# Designing a minibinder against sigma-70 region 2

The target was region 2 of a sigma-70 factor from Actinomycetes, part of a protein that helps bacterial RNA polymerase recognize promoters. The site was a mostly helical surface where hydrophobic side chains lay among several arginines.

Target sequence: MGDLDEAASVFTGVRPRLFGIAYRMLGSASEADGLLQDVWLRWQATDRSVVDNPGAFLATTTTRLAIDELRSARARRETYVGPWLRSRSTPARTRSWVPSAGRRWNSRS

Starting binder sequence: SELEEFKEFIEEMLRKLKSGKLSAEELLDELEKFFEKHKDRLPELLRRILKGIIENIREDLKPDDEEGKAMSKEFYISALKYLAEYVEELEEEE

Predicted starting complex, target first:
């Protein structure tokens, strides 16, 4: 059994709770789904051997990323044509990484 | 200012949580009271974040069919600390 398969099993087990957290913060199922992809990437990158409570860690991570998304969305809305618009209007945290790597996680329940 | 008032409130809640003088239920009550009293004066983004945090705490406190109330006082503290940091950034932008 691979380490990534164990990580996916843990994540899948708490995903409904994480989705609820993200949805209550963002107000959009689409944005919540996108946020959870970022949470999954962070979980993959985490040294899980030192995480005593995966559920608490993932919930905390989800909350922090949701606040970041709300702040980023506000900045995008206020600066689409402002002086700091140097990159595309798309927030980097939603699609800035190689999609196929680490995509073994499957939403099929 | 409203931002300073909000920051001081959040910091008070954090101190009480860390010292064990505030239960999660009491925290929820205090946050709901603050929100209702100040929501018309809070910047829209802070209002959304605070409302979201309130709703997440309320959901966490419901009886859960799972015994996995994995969330703990550290979860609430982390959310409030992050919010306080954001308020500081807003003050610096002003």
């Amino acid at each position: 059994m691979g380490d990534l398969d164990e990580a996916a099993s843990v994540f899948t087990g708490v995903r409904p709770r994480l989705f609820g957290i993200a949805y209550r913060m963002l107000g959009s199922a689409s944005e919540a789904d996108g946020l959870l992809q970022d949470v999954w990437l962070r979980w993959q990158a985490t040294d899980r051997s030192v995480v005593d409570n995966p559920g608490a860690f993932l919930a905390t991570t989800t909350t922090r990323l949701a606040i970041d998304e709300l702040r980023s969305a506000r900045a995008r809305r206020e600066t689409y044509v402002g002086p700091w618009l140097r990159s595309r209007s798309t927030p980097a945290r939603t699609r800035s990484w190689v999609p196929s790597a680490g995509r073994r996680w499957n939403s099929r329940s | 200012s409203e931002l300073e008032e909000f920051k001081e409130f959040i910091e008070e809640m954090l101190r009480k949580l860390k010292s064990g003088k505030l239960s999660a239920e009491e925290l929820l009550d205090e946050l709901e009271k603050f929100f209702e009293k100040h929501k018309d004066r809070l910047p829209e983004l802070l209002r959304r974040i605070l409302k979201g945090i309130i709703e997440n705490i309320r959901e966490d406190l419901k009886p859960d069919d799972e015994e996995g109330k994995a969330m703990s006082k550290e979860f609430y503290i982390s959310a409030l600390k992050y919010l306080a940091e954001y308020v500081e950034e807003l003050e610096e932008e002003e």

The 94-residue binder met the site mainly through its third and fourth helices. One side of the site held the target's R17, I21, R24 and M25, and the other ran along a helix bearing T60, R64, I67, D68 and R71. Every structure here was predicted, and every binding outcome was inferred from those structures without measurement. Each step made one or two replacements in the running best, which began as the starting design.

Step 1. R48→W replaced an arginine in the binder's third helix that hydrogen-bonded to the backbone of the target's L26. With this variant adopted, the binder was predicted to bind the target as before. The tryptophan hydrogen-bonded to the backbone of the target's M25 instead and lay against the target's L70 and W84. Both side chains can donate a hydrogen bond, so one may simply have substituted for the other, with the added hydrophobic contact bringing no net benefit. The running best kept R48.

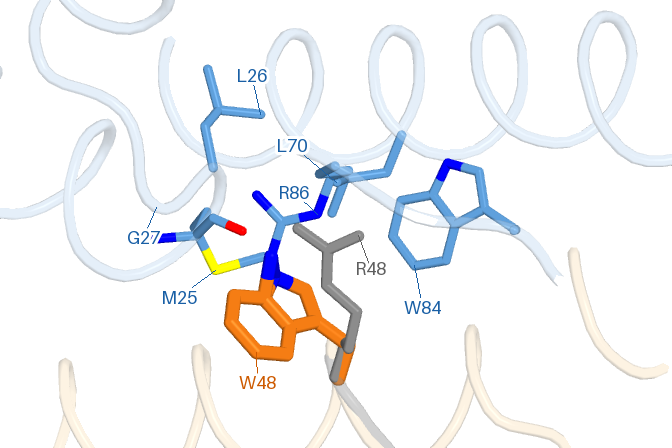
R48→W near the target's M25, L26, L70 and W84, with the old side chain in gray, the new one in orange and target residues in blue. In every panel, a dashed line is a polar contact in that particular model; the text follows the consensus of the predictions, so the two can differ.

Step 2. I53→M changed a third-helix residue that grazed the target's M25, while E89→W removed a fourth-helix glutamate that formed a salt bridge with the target's R71. Introducing the pair gave a decline in predicted binding. M53 made no lasting contact, W89 rested against R71 without a charge to pair with it, and the binder's E93 picked up a salt bridge with the target's R74. Losing the original ion pair was a plausible cost, though the methionine could also have contributed. Neither replacement was kept.

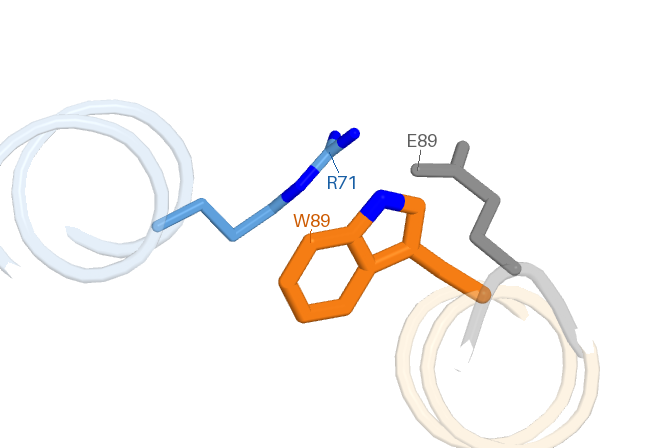
E89→W beside the target's R71.

Step 3. E93→K reversed a charge near the end of the fourth helix, where the glutamate had no stable contact with the target. After this replacement, the model suggested that the binder likely bound as before. The lysine found no partner either. The position probably lay too far toward the edge of the interface for its charge to matter much, and E93 stayed.

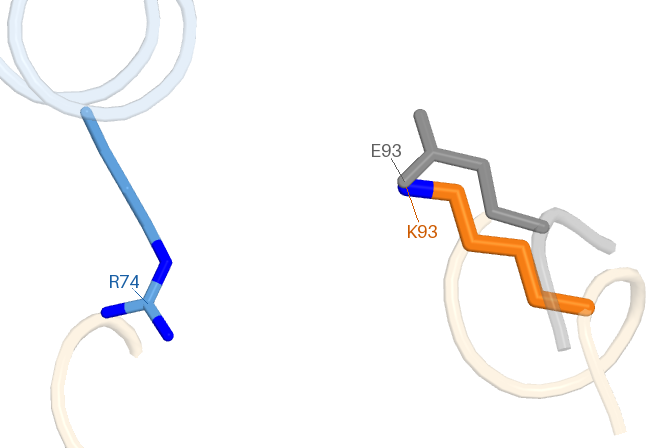
E93→K with the target's R74.

Step 4. G52→A added a methyl group where the third helix brushed the target's R24 and M25. It came with A70→E in the fourth helix, where the alanine sat against the target's G55 and hydrogen-bonded through its backbone to the target's N53. Taken together, the predictions suggested, these might well make the binder hold less tightly than the running best.

A52 pressed against R24 and M25, but E70 lost the alanine's contacts. Elsewhere, the binder's S72 gained a hydrogen bond to the target's R17, and its Y82 no longer leaned on the target's D68. Either larger side chain might have disturbed a close approach between the chains. Both were discarded.

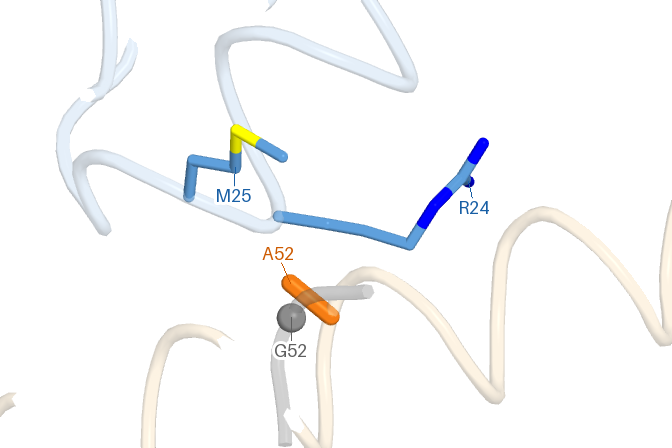
G52→A beside the target's R24 and M25.

Step 5. G52→Y and E55→Y put two aromatic rings on the third helix. The glycine had lightly touched the target's R24 and M25, and the glutamate had only skimmed R24. The model estimated that the pair greatly diminished binding. It could not place the binder with confidence, so there were no reliable new contacts to read. A tyrosine may have been too bulky for the space a glycine had occupied, but the two replacements were not separated. The running best was unchanged.

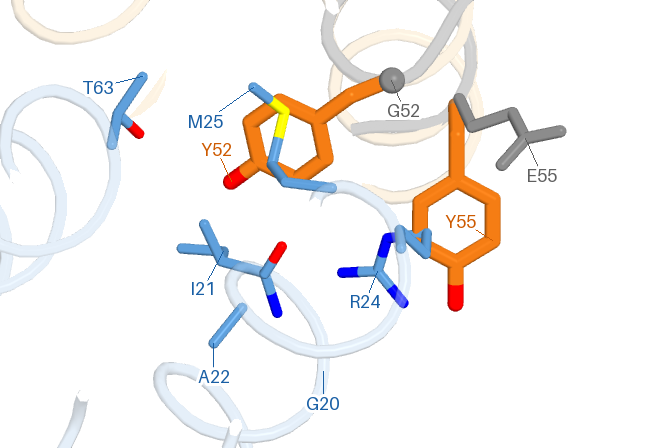
G52→Y and E55→Y, with the variant laid onto the earlier design's pose near the target's I21, R24 and M25.

Step 6. N56→Q lengthened a third-helix side chain by one methylene while keeping its amide. The asparagine lay against the target's I21 and hydrogen-bonded to the target's R24. When assessed, the variant underperformed the running best in predicted binding. Glutamine kept both interactions, and the binder's R48 even gained a hydrogen bond to the backbone of the target's M25. The contacts therefore did not explain the decline, although a longer, more flexible side chain may have fitted less comfortably. N56 stayed.

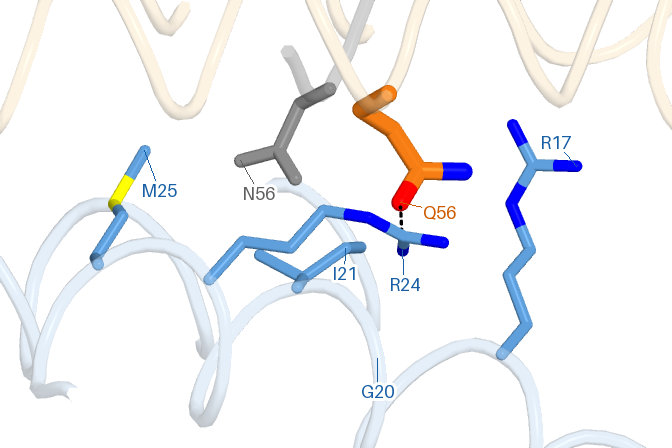
N56→Q near the target's I21 and R24.

Step 7. E55→W replaced the third-helix glutamate that skimmed the target's R24, and D64→E lengthened a loop aspartate that formed a salt bridge with the target's R17. With both adopted, the binder was expected to bind the target about as before.

The tryptophan spread across the target's R17, G20, I21 and R24, E64 lost the salt bridge, and the whole pose shifted. The binder's N56 moved its hydrogen bond from R24 to R17. Its R48 and I49 gained contact with the target's M25 and L70, respectively, while its L45 left R71 and its E59 left R24. Gains and losses appeared to cancel, and neither replacement was carried forward.

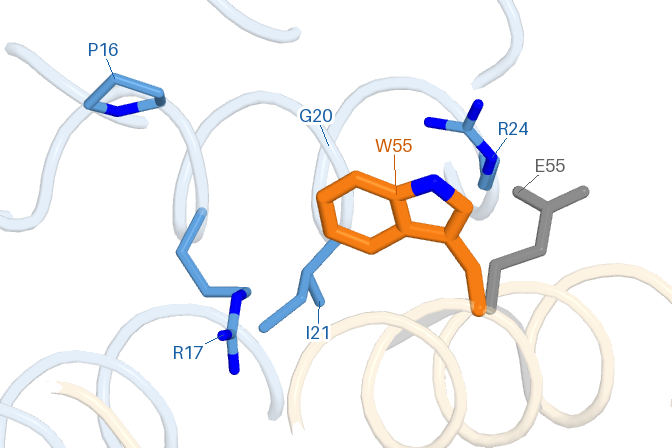
E55→W near the target's R17, G20, I21 and R24, with the old binder laid onto the new pose.

Step 8. S78→G removed a small polar side chain from the fourth helix, where it had rested against the target's T60. Introducing it gave an improvement in predicted binding. The glycine made only slight contact with T60, and the binder's E74 gained a hydrogen bond to the target's N53. Glycine usually costs a helix some stability, but here removing the side chain may have relieved crowding or avoided burying a hydroxyl. The S78→G variant became the running best.

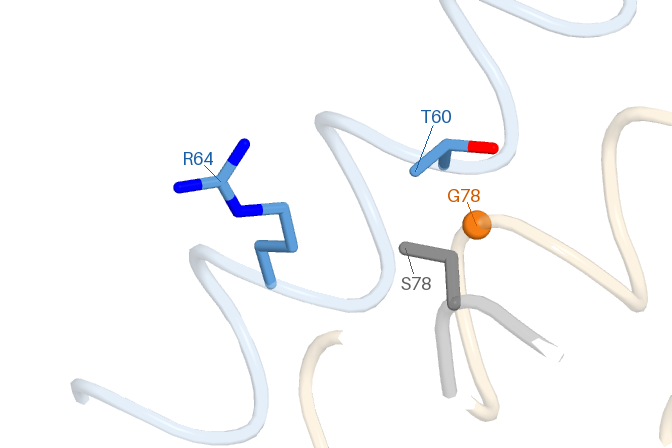
S78→G near the target's T60 and R64.

Step 9. N56→Q was made in the design carrying G78, where the asparagine still touched the target's I21 and hydrogen-bonded to R24. After this replacement, the binder likely bound far more loosely, according to the model. As in step 6, glutamine preserved both contacts and the binder's R48 reached the backbone of the target's M25. Making room at position 78 had evidently not made the longer amide acceptable, and it was dropped.

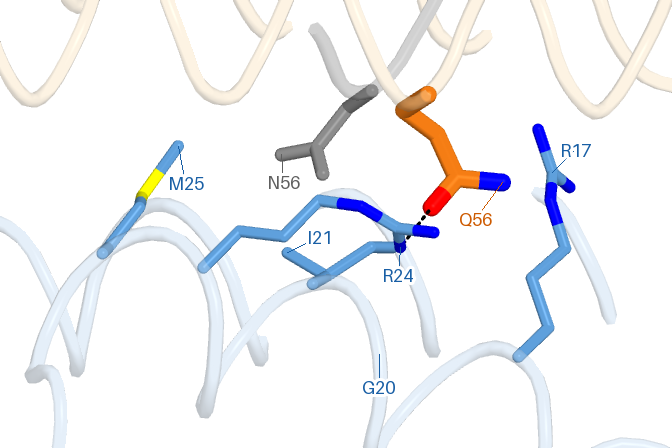
N56→Q with the target's R17, G20, I21, R24 and M25.

Step 10. E59→Q neutralized a third-helix glutamate that lay alongside the target's R24. Taken alone, the variant was predicted to bind about as tightly as the running best. Glutamine, which is nearly the same shape, kept the contact. That suggested the position offered R24 a surface to rest on, with little dependence on charge. E59 was retained.

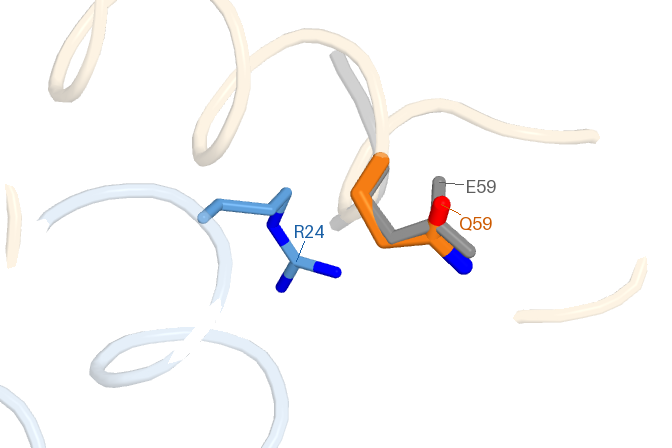
E59→Q beside the target's R24.

Step 11. G78→A added a methyl group at the glycine that grazed the target's T60. Y86→F, also in the fourth helix, took the hydroxyl off a tyrosine lying against the target's R71. The model estimated that the pair diminished binding. A78 still touched T60 only lightly and F86 stayed on R71, but the binder's Y82 lost its hydrogen bond to the target's D68. A methyl at 78 might have nudged the helix outward, which would agree with step 8, though the missing hydroxyl could not be ruled out. Neither was kept.

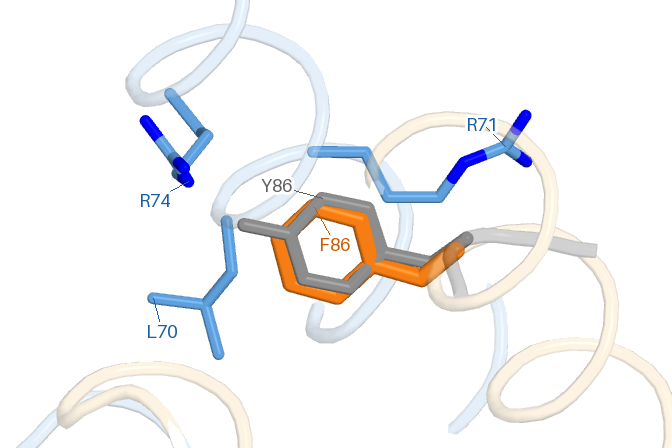
Y86→F near the target's L70, R71 and R74, with the old binder laid onto the new pose.

Step 12. S72→H and Y82→H placed two histidines in the fourth helix. The serine had just reached the target's R17, while the tyrosine lay over the target's R64 and I67 and hydrogen-bonded to D68. On assessment, the variant performed like the running best in predicted binding.

H72 remained a marginal contact. H82 kept the tyrosine's interactions and added a hydrogen bond to the backbone of R64. The binder's A79 met the target's T63, while its E74 lost the bond to N53. Histidine, also a ring able to donate a hydrogen bond, seemed an adequate substitute at 82, but the pair was not adopted.

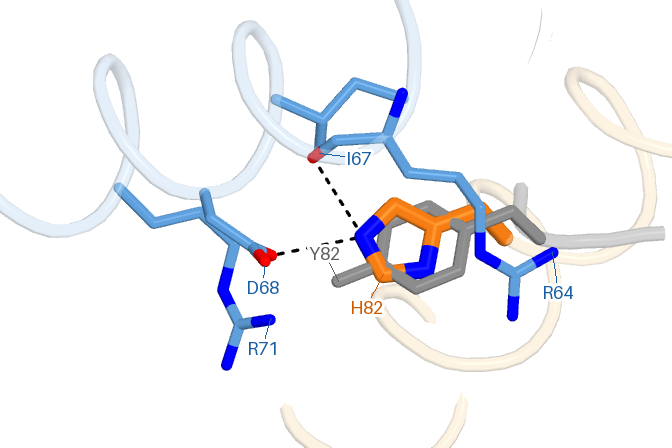
Y82→H among the target's R64, I67, D68 and R71.

Step 13. D64→T in the loop and E85→K in the fourth helix replaced two acidic residues. Neither had a lasting target contact in the running best, where D64 no longer held its original salt bridge to the target's R17. With both adopted, the binder was predicted to bind the target more tightly. Neither new side chain made a stable contact, so the interface offered no direct explanation. The binder's less negative charge or its own conformation might have mattered, and neither replacement could be credited alone. Both joined G78 in the running best.

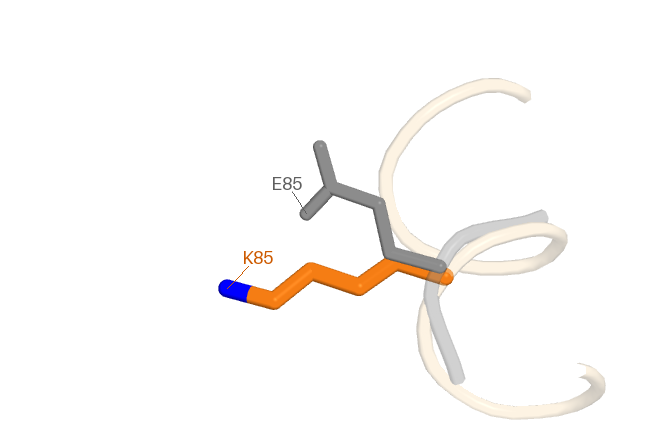
E85→K, with no target residue close enough to be drawn.

Step 14. N56→Q was paired with E93→K in this updated design. The asparagine still engaged the target's I21 and R24, and the glutamate had no regular partner. Introducing the two gave a large decline in predicted binding. Q56 kept the asparagine's contacts and K93 stayed free. The binder's E59 gained a salt bridge with R24, while its R48 bonded to the backbone of the target's M25 and lost touch with L70. Since E93→K had been neutral in step 3, glutamine was the likelier cause. Both were set aside.

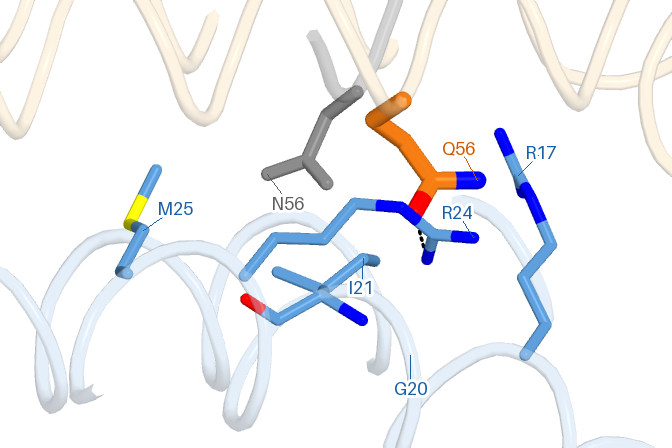
N56→Q beside the target's I21, R24 and M25.

Step 15. N56→Q was then made alone, replacing the same asparagine at the target's I21 and R24. After it, the model indicated that the binder likely bound much more loosely. Glutamine again held both contacts and the binder's E59 paired with R24, but its R48 left the target's L70 and its Y82 no longer rested on D68. The glutamine was thus sufficient for a large predicted loss. Its extra length may have strained the fit across the interface, although the lost contacts differed among the glutamine variants. N56 remained.

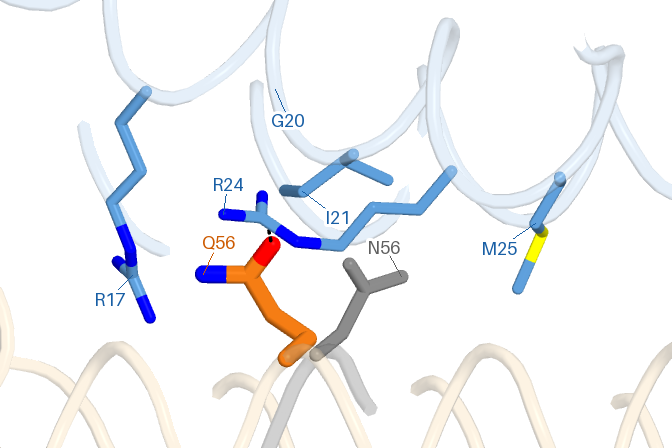
N56→Q near the target's R17, I21 and R24.

Step 16. S72→H replaced a serine that by now had no consistent target contact. Y82→V replaced the tyrosine that covered the target's R64, I67 and D68 and hydrogen-bonded to D68. Taken together, the model suggested, they might well leave binding as tight as in the running best. H72 settled against the target's R17, while V82 touched only R64. Either the histidine made up for the missing ring, or the tyrosine mattered less than its contacts implied. The pair was not kept.

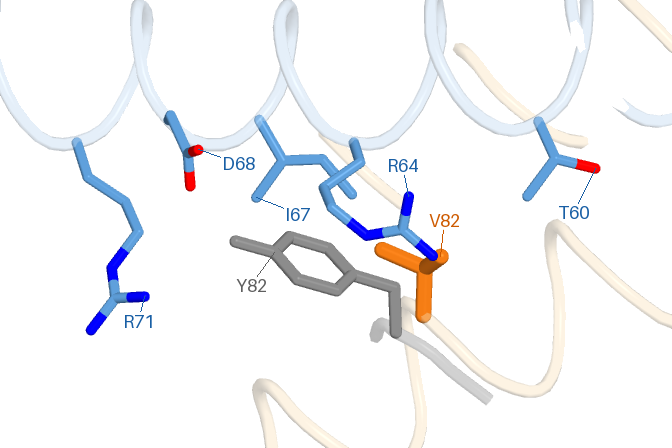
Y82→V near the target's R64, I67 and D68.

The best design overall came from step 13 and carried D64→T, S78→G and E85→K. It was predicted to bind far better than the starting design, with a confidently modelled interface.

Final binder sequence: SELEEFKEFIEEMLRKLKSGKLSAEELLDELEKFFEKHKDRLPELLRRILKGIIENIREDLKPTDEEGKAMSKEFYIGALKYLAKYVEELEEEE

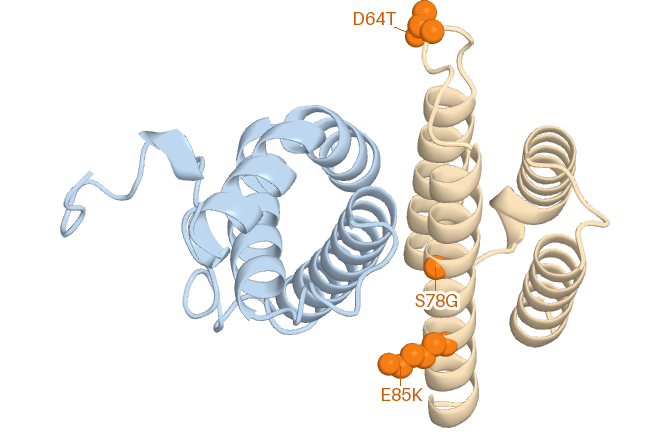
The whole final complex, with the target in pale blue, the binder in pale orange and the side chains that differ from the start as orange spheres.

The predictions favored a binder that laid two helices closely across this site. On the third helix, hydrophobic L45 met the target's L70, R71 and R74, and I49 met I67. On the fourth, M71 covered the target's R17 and G55, and F75 covered I21, A59 and T60. These four carried much of the modelled hydrophobic contact, though none was varied.

The clearest predicted preferences were for a short amide at binder position 56, facing the target's I21 and R24, and for glycine at 78, opposite T60. Paired replacements more tentatively favored keeping glycine at 52, alanine at 70, and tyrosine at 86 with an acid at 89 beside the target's R71. They also favored T64 together with K85. Positions 48, 59 and 93 tolerated the alternatives tried, as did 82 when accompanied by H72. The changes to avoid, by these predictions, were glutamine at 56, tyrosines at both 52 and 55, and probably added bulk at 78. Extra contacts alone were a poor guide to better predicted binding.